Mutating a nanobody against a Streptomyces carrier domain-containing protein

The target is a carrier domain-containing protein from Streptomyces.

Target sequence: MFNGAANEAFSDVDGISRVIGAEMGDILSRVPLTPDEDFAASGGDSLRAVDLINRLVDRWHPVEGDAAERLRAALVTAVFDQATPGHLAAVVVAESRPPAT

Starting nanobody, numbered sequentially along the chain: QVQLVESGGGLVQAGDSLRLSCAASGRAGMFFGLGWFRQAPGKERERVASINLLYSSTDYADSVKGRFTISRDNAKRTLYLQMNTLKPEDTAVYYCAAGPVDDFDYWGQGTQVTVSS

Predicted structure:
């Protein structure tokens, strides 16, 4: 269940989580996953996870380069650890921030 | 959480073939790296063959190229190692392993392969 009012301070994360949950649902032929639902526990496997990772990299870093490869590597690790929309959204946000100068 | 169980090892003669199997049980993990490793007594564990699911690639140790074939049956959640033209130098405990990609975090207990002259 989404809580829009309570999540305004995290709008980028919440929006990204909803996109990821929808991509997961599309891959699994079901309704979107909530931020806490695990992709593997919902019927995902490693090949479907490769599809998911490729979709997310293409969406947020469609131009090949170091940023795309960093996001891909981070998503691989995150999916291995806990493949929920909320967790992957945090990874996407973290990898989209410019490094400190 | 995830258990890997090898089977198919045994005692064979040089020149024989043997097929190892590795079954995954427990909660399904998201593994993009799958592999077979081996360890002879007193030696360090070495990679024999591996699959990288992210890039649809396989890799083999030079010592087994052309003789061993790694494969996977996704429907059965089973990893295989077909070992042809076995040599005494192939004698070792063979381990199935899985992990995110190049970091193999989960290991089976191993199955002994002994190749006699």
């Amino acid at each position: 269940m989404f809580n829009g009012a309570a999540n305004e301070a995290f709008s980028d994360v919440d929006g990204i989580s909803r996109v990821i949950g929808a991509e997961m649902g599309d891959i699994l032929s079901r309704v979107p996953l909530t931020p806490d639902e695990d992709f593997a526990a919902s019927g995902g496997d490693s090949l479907r996870a490769v599809d998911l990772i490729n979709r997310l990299v293409d969406r947020w870093h469609p131009v090949e380069g170091d940023a795309a490869e960093r996001l891909r590597a981070a998503l691989v690790t995150a999916v291995f650890d806990q493949a929920t929309p909320g967790h992957l959204a945090a990874v996407v946000v973290a990898e989209s921030r410019p490094p400190a100068t | 959480q995830v258990q890997l169980v090898e089977s198919g090892g045994g005692l064979v003669q040089a020149g024989d073939s043997l097929r190892l199997s590795c079954a995954a049980s427990g909660r399904a993990g998201m593994f993009f790296g799958l592999g077979w490793f081996r360890q002879a007594p007193g030696k360090e564990r070495e990679r024999v063959a591996s699959i990288n699911l992210l890039y649809s690639s396989t890799d083999y140790a030079d010592s087994v190229k052309g003789r061993f074939t790694i494969s996977r049956d996704n429907a059965k959640r089973t990893l295989y190692l077909q070992m042809n033209t076995l040599k005494p130098e192939d004698t070792a405990v063979y381990y199935c392993a899985a992990g995110p990609v190049d970091d193999f975090d989960y290991w089976g207990q191993g199955t002994q392969v002994t190749v006699s002259s």

All structures and binding effects here are predictions, not measurements.

Does the nanobody gain or lose predicted affinity with Leu54Arg + Gly99Ala?

Result: It loses affinity. Leu54 originally rests against target Val76, and Gly99 grazes target Phe80. A charge may sit poorly beside that valine, but the variant has no reliable pose to check.

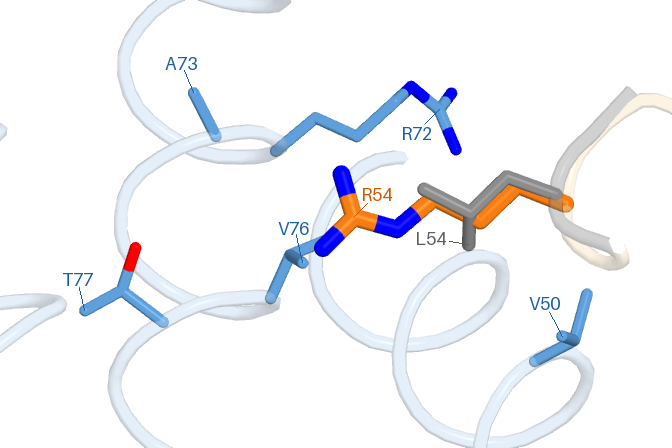
Leu54Arg overlaid on the earlier pose near target Arg72 and Val76, with the old side chain gray, the new one orange and target residues blue. Dashes in these pictures mark polar contacts in a single prediction; only those that persist from model to model count as bonds in the text.

Is Val101Arg + Tyr106His likely to make the starting binder stickier?

Result: No, it is predicted to be less sticky. Val101 brushes target Val76, and Tyr106 leans on target Phe80. More polar replacements may suit these greasy partners less well, though their placement is uncertain.

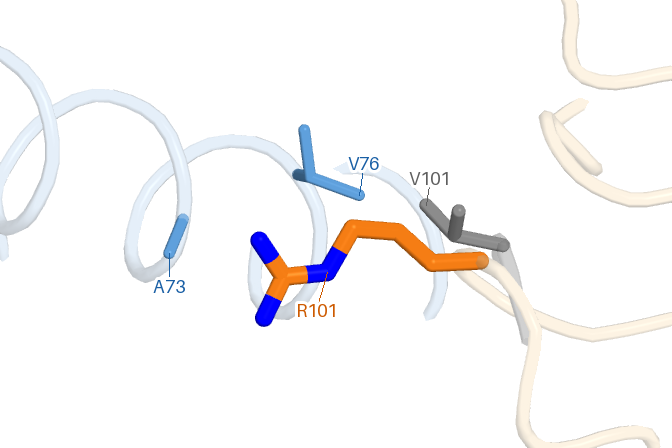
Val101Arg beside target Ala73 and Val76.

Should Phe32Ser + Leu53Val + Pro100Trp go into affinity maturation?

Result: No, predicted binding falls sharply. In the start, Phe32 covers target Ser46, Ala49, Val50, Ile53, Val76 and Val79, while Leu53 makes only glancing contact and Pro100 meets target Phe80. Serine could leave that broad patch bare, but three changes and no dependable pose keep the cause open.

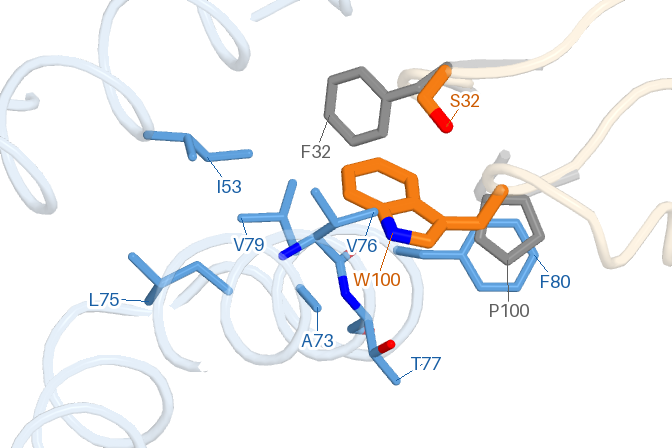
Pro100Trp and Phe32Ser overlaid on the earlier pose near target Ile53, Val76 and Phe80.

Is Leu53His + Asp105Glu something I'd regret ordering?

Result: Probably, as modelled binding gets worse. Leu53 skims target Ser46, Leu47 and Val50, and Asp105 skims target Phe80. The variant cannot be placed with confidence, and such light contacts do not explain the drop.

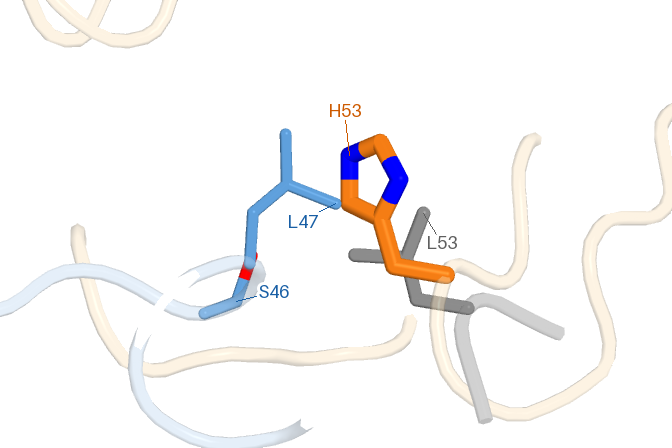
Leu53His beside target Ser46 and Leu47.

How is predicted binding affected by Arg27Lys + Phe31Val?

Result: It isn't, really. Lys27 gives up arginine's salt bridge to target Asp38. Val31 keeps the backbone hydrogen bond to target Ser46 but loses contact with target Phe80. Possibly in compensation, binder Met30 reaches target Ala49 and binder Tyr55 hydrogen-bonds to target Glu69. The start remains the best design so far.

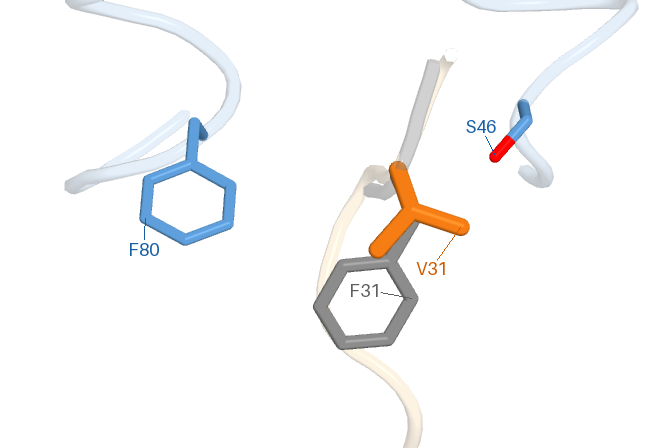
Phe31Val with target Ser46 and Phe80.

How would binding shift if the binder took on Arg27Lys + Leu54Met?

Result: It is predicted to strengthen, and both mutations carry forward. Where Leu54 meets only target Val76, the longer, flexible Met54 also reaches target Val50, Ile53 and Arg72. Lys27 has no lasting contact, and the bond from binder Tyr55 to target Glu69 appears again. Methionine's wider coverage is a plausible cause, though it is not tested alone.

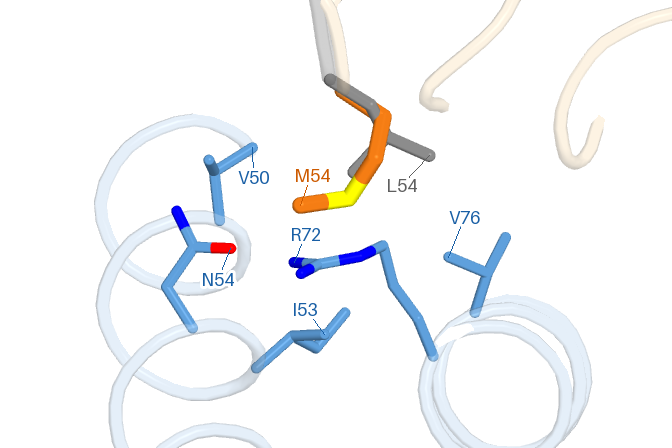
Leu54Met among target Val50, Ile53, Arg72 and Val76.

Does Gly99Ile + Pro100Ala gain or lose affinity relative to the best design so far?

Result: It loses a great deal of predicted affinity, and no clear pose emerges. Both original residues lie by target Phe80, Pro100 more snugly. Isoleucine may crowd the CDR3 loop, or alanine may offer the ring too little surface.

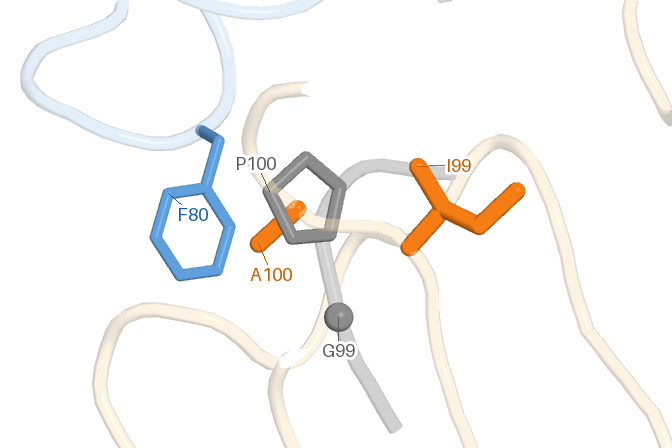
Pro100Ala and Gly99Ile near target Phe80.

Is Gly99Phe + Pro100Ser likely to make the binder stickier?

Result: No, the prediction is far less sticky, again without a trustworthy pose. The same pair beside target Phe80 becomes bulky at 99 and small at 100. An aromatic ring next door apparently cannot stand in for the proline.

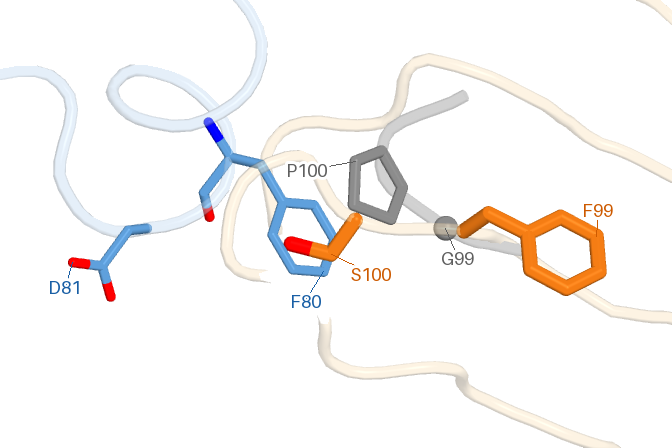
Pro100Ser and Gly99Phe overlaid on the earlier pose near target Phe80 and Asp81.

Should Tyr55Phe + Pro100Asp go into affinity maturation?

Result: No, it badly undermines predicted binding. Tyr55 lies against target Arg72 and bonds to target Glu69, presumably through the hydroxyl that phenylalanine lacks. Asp100 would put a charge by target Phe80. Either could hurt, and the variant's pose is unresolved.

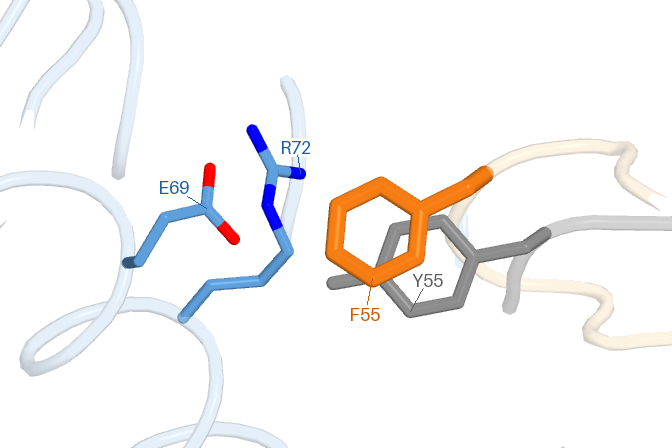
Tyr55Phe with target Glu69 and Arg72.

Would I regret ordering Lys27Arg + Met54Leu + Val101Glu?

Result: Probably, since computed binding worsens. Leu54 retreats to target Val76 alone, Glu101 loses valine's light touch on that residue, and Arg27 only grazes target Gln82. Binder Tyr55 also lets go of target Glu69. Reduced coverage of the target may account for the decline.

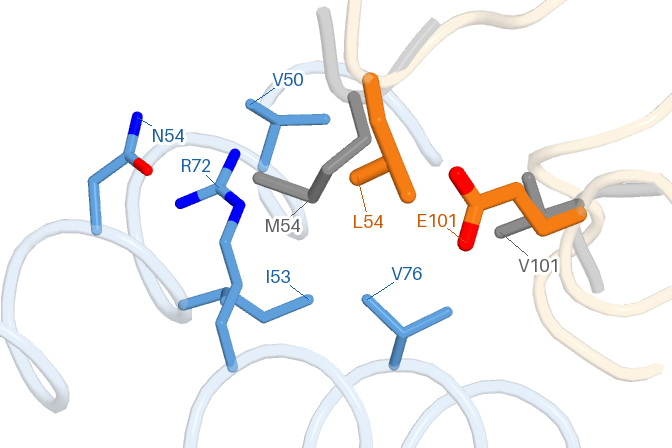
Met54Leu and Val101Glu with target Val50, Ile53, Arg72 and Val76.

How is modelled binding affected by Phe32Ala + Met54Leu?

Result: Very negatively, with no convincing pose. Phe32 and Met54 both cover target Val50, Ile53 and Val76, so shortening both probably strips much of the hydrophobic contact from this patch.

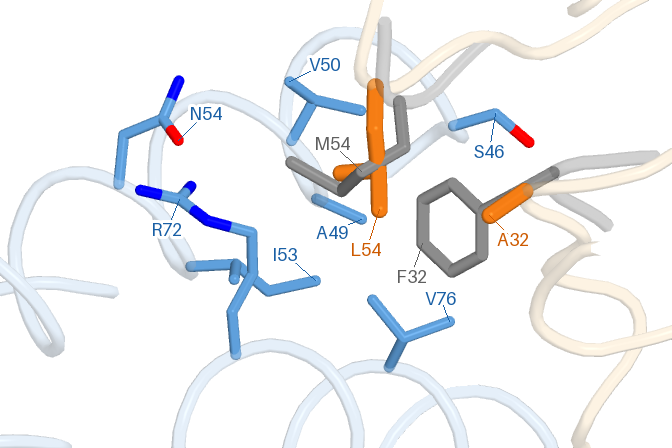
Phe32Ala and Met54Leu by target Val50, Ile53 and Val76.

How would binding shift with Phe31Leu + Gly33Leu + Pro100Leu?

Result: It is expected to strengthen, and all three carry forward. Leu100 spans target Val76 and Phe80, where proline meets only Phe80. Leu31 keeps its hold on Phe80 but drops the backbone bond to target Ser46, and position 33 stays out of steady contact.

Binder Val2 and Lys27 now join in around target Phe80, with Lys27 also bonding to the backbone of target Asp81. Enclosing that ring may outweigh the contacts lost between binder Phe32 and target Val79, and between binder Met54 and target Val76.

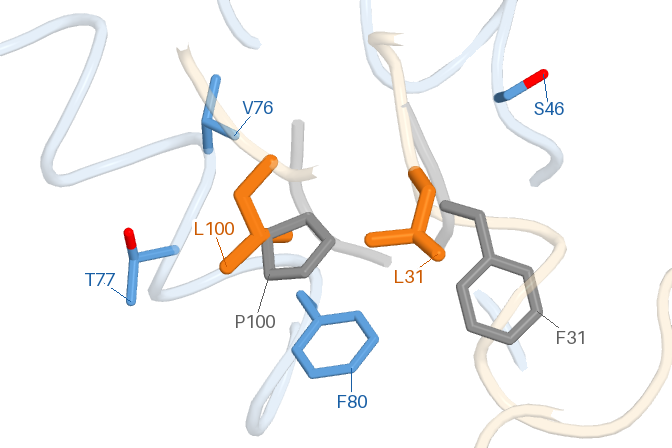
Pro100Leu and Phe31Leu with target Ser46, Val76 and Phe80.

Does the binder gain or lose affinity with Leu53Asn + Tyr55Val?

Result: Predicted affinity drops steeply. Asn53 improves on leucine's faint contacts, bonding to target Ser46 and touching target Leu47, but Val55 reaches neither Glu69 nor Arg72 on the target. Binder Met30 and Phe32 also shed hydrophobic contacts. The new bond seems unable to cover those losses.

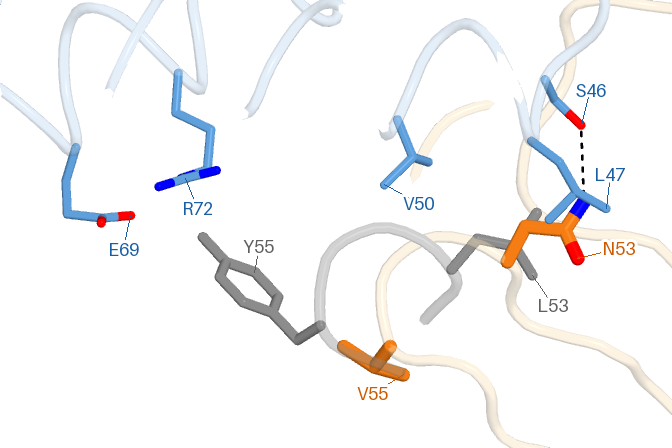
Leu53Asn and Tyr55Val with target Ser46, Leu47, Glu69 and Arg72.

Is Tyr55Asp + Leu100Ala likely to make the binder stickier?

Result: No, it is modelled as much less sticky. Asp55 loses both of tyrosine's partners and may be repelled by target Glu69. Ala100 leaves target Phe80 and only brushes target Val76. Both side chains look too short for their sites.

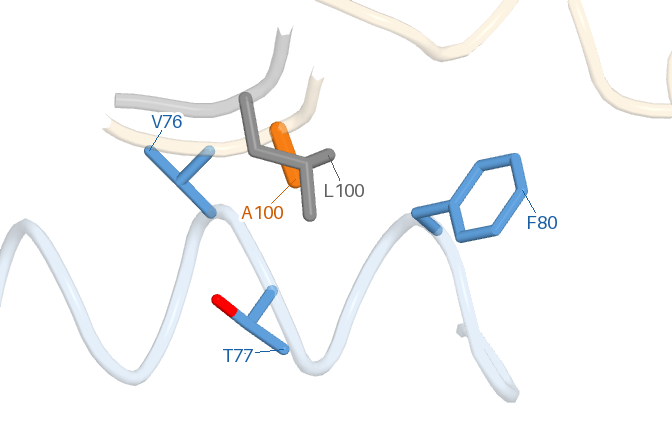
Leu100Ala with target Val76, Thr77 and Phe80.

Should Met54Leu + Leu100Pro go into affinity maturation?

Result: No, predicted binding suffers greatly. Leu54 keeps target Arg72 and picks up target Val76, but gives up target Val50 and Ile53. Pro100 holds only target Phe80, and binder Met30 and Val101 lose contacts too. This supports keeping Met54 and Leu100, without separating their contributions.

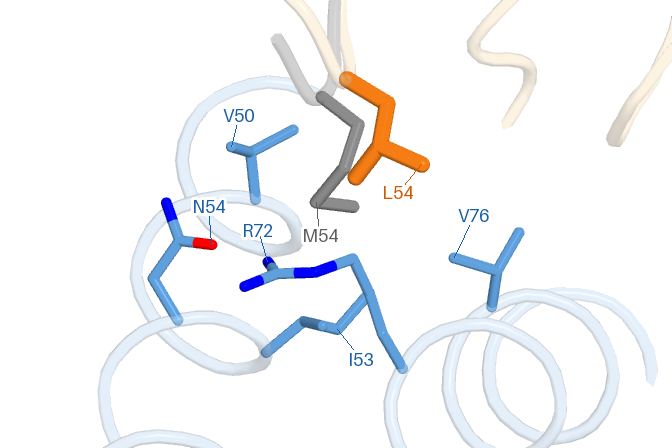
Met54Leu among target Val50, Ile53, Arg72 and Val76.

Is Phe32Leu + Tyr106Trp something I'd regret ordering?

Result: No, it improves predicted binding, and both mutations are kept. Leu32 retains target Ser46, Val50 and Val76 while releasing target Ala49 and Ile53. Trp106, like tyrosine, rests on target Phe80. Binder Met30 and Leu100 lose some packing as well, so the contacts do not explain the gain, although the larger ring may fit Phe80 better.

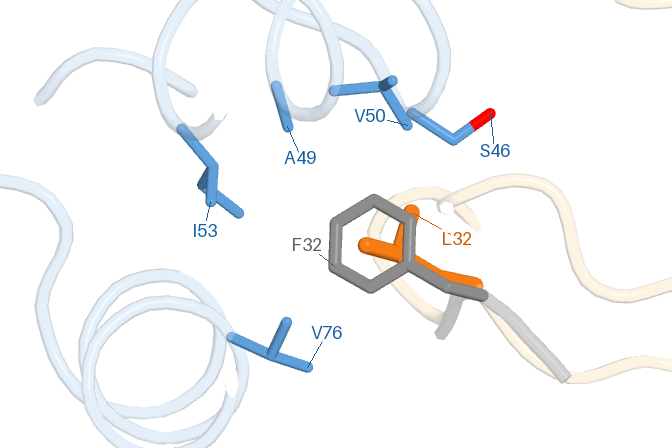
Phe32Leu with target Ser46, Ala49, Val50, Ile53 and Val76.

That makes the best design overall, carrying Arg27Lys + Phe31Leu + Phe32Leu + Gly33Leu + Leu54Met + Pro100Leu + Tyr106Trp. Its predicted binding is far better than the start's, with moderate confidence in the interface.

Final sequence: QVQLVESGGGLVQAGDSLRLSCAASGKAGMLLLLGWFRQAPGKERERVASINLMYSSTDYADSVKGRFTISRDNAKRTLYLQMNTLKPEDTAVYYCAAGLVDDFDWWGQGTQVTVSS

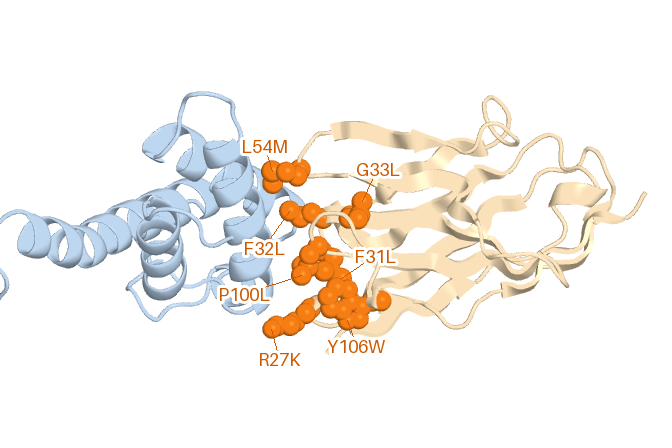
The whole final complex, with the target pale blue, the binder pale orange and side chains that differ from the start as orange spheres.

For this target, the predictions favor hydrophobic coverage of a mostly helical surface. Target Phe80 is surrounded by binder Val2, Lys27, Leu31, Leu100 and an aromatic residue at 106, here tryptophan. The patch formed by target Val50, Ile53 and Val76 suits leucine or phenylalanine at binder position 32, methionine at 54 and valine at 101.

Polar contacts complete the modelled interface. Binder Tyr55 bonds to target Glu69 and lies against target Arg72, binder Lys27 bonds to the backbone of target Phe80 and Asp81, and the binder's Gly29 backbone and its own Arg72 bond to target Ser46. The starting salt bridge to target Asp38 appears dispensable.

The predictions argue against small side chains at binder positions 32 and 100, charges at 54, 100 or 101, and replacing Leu53, Tyr55 or Gly99. Size alone is no guide, since the variant with Trp100 also fares poorly. Every step combines mutations, so each of these preferences is an inference.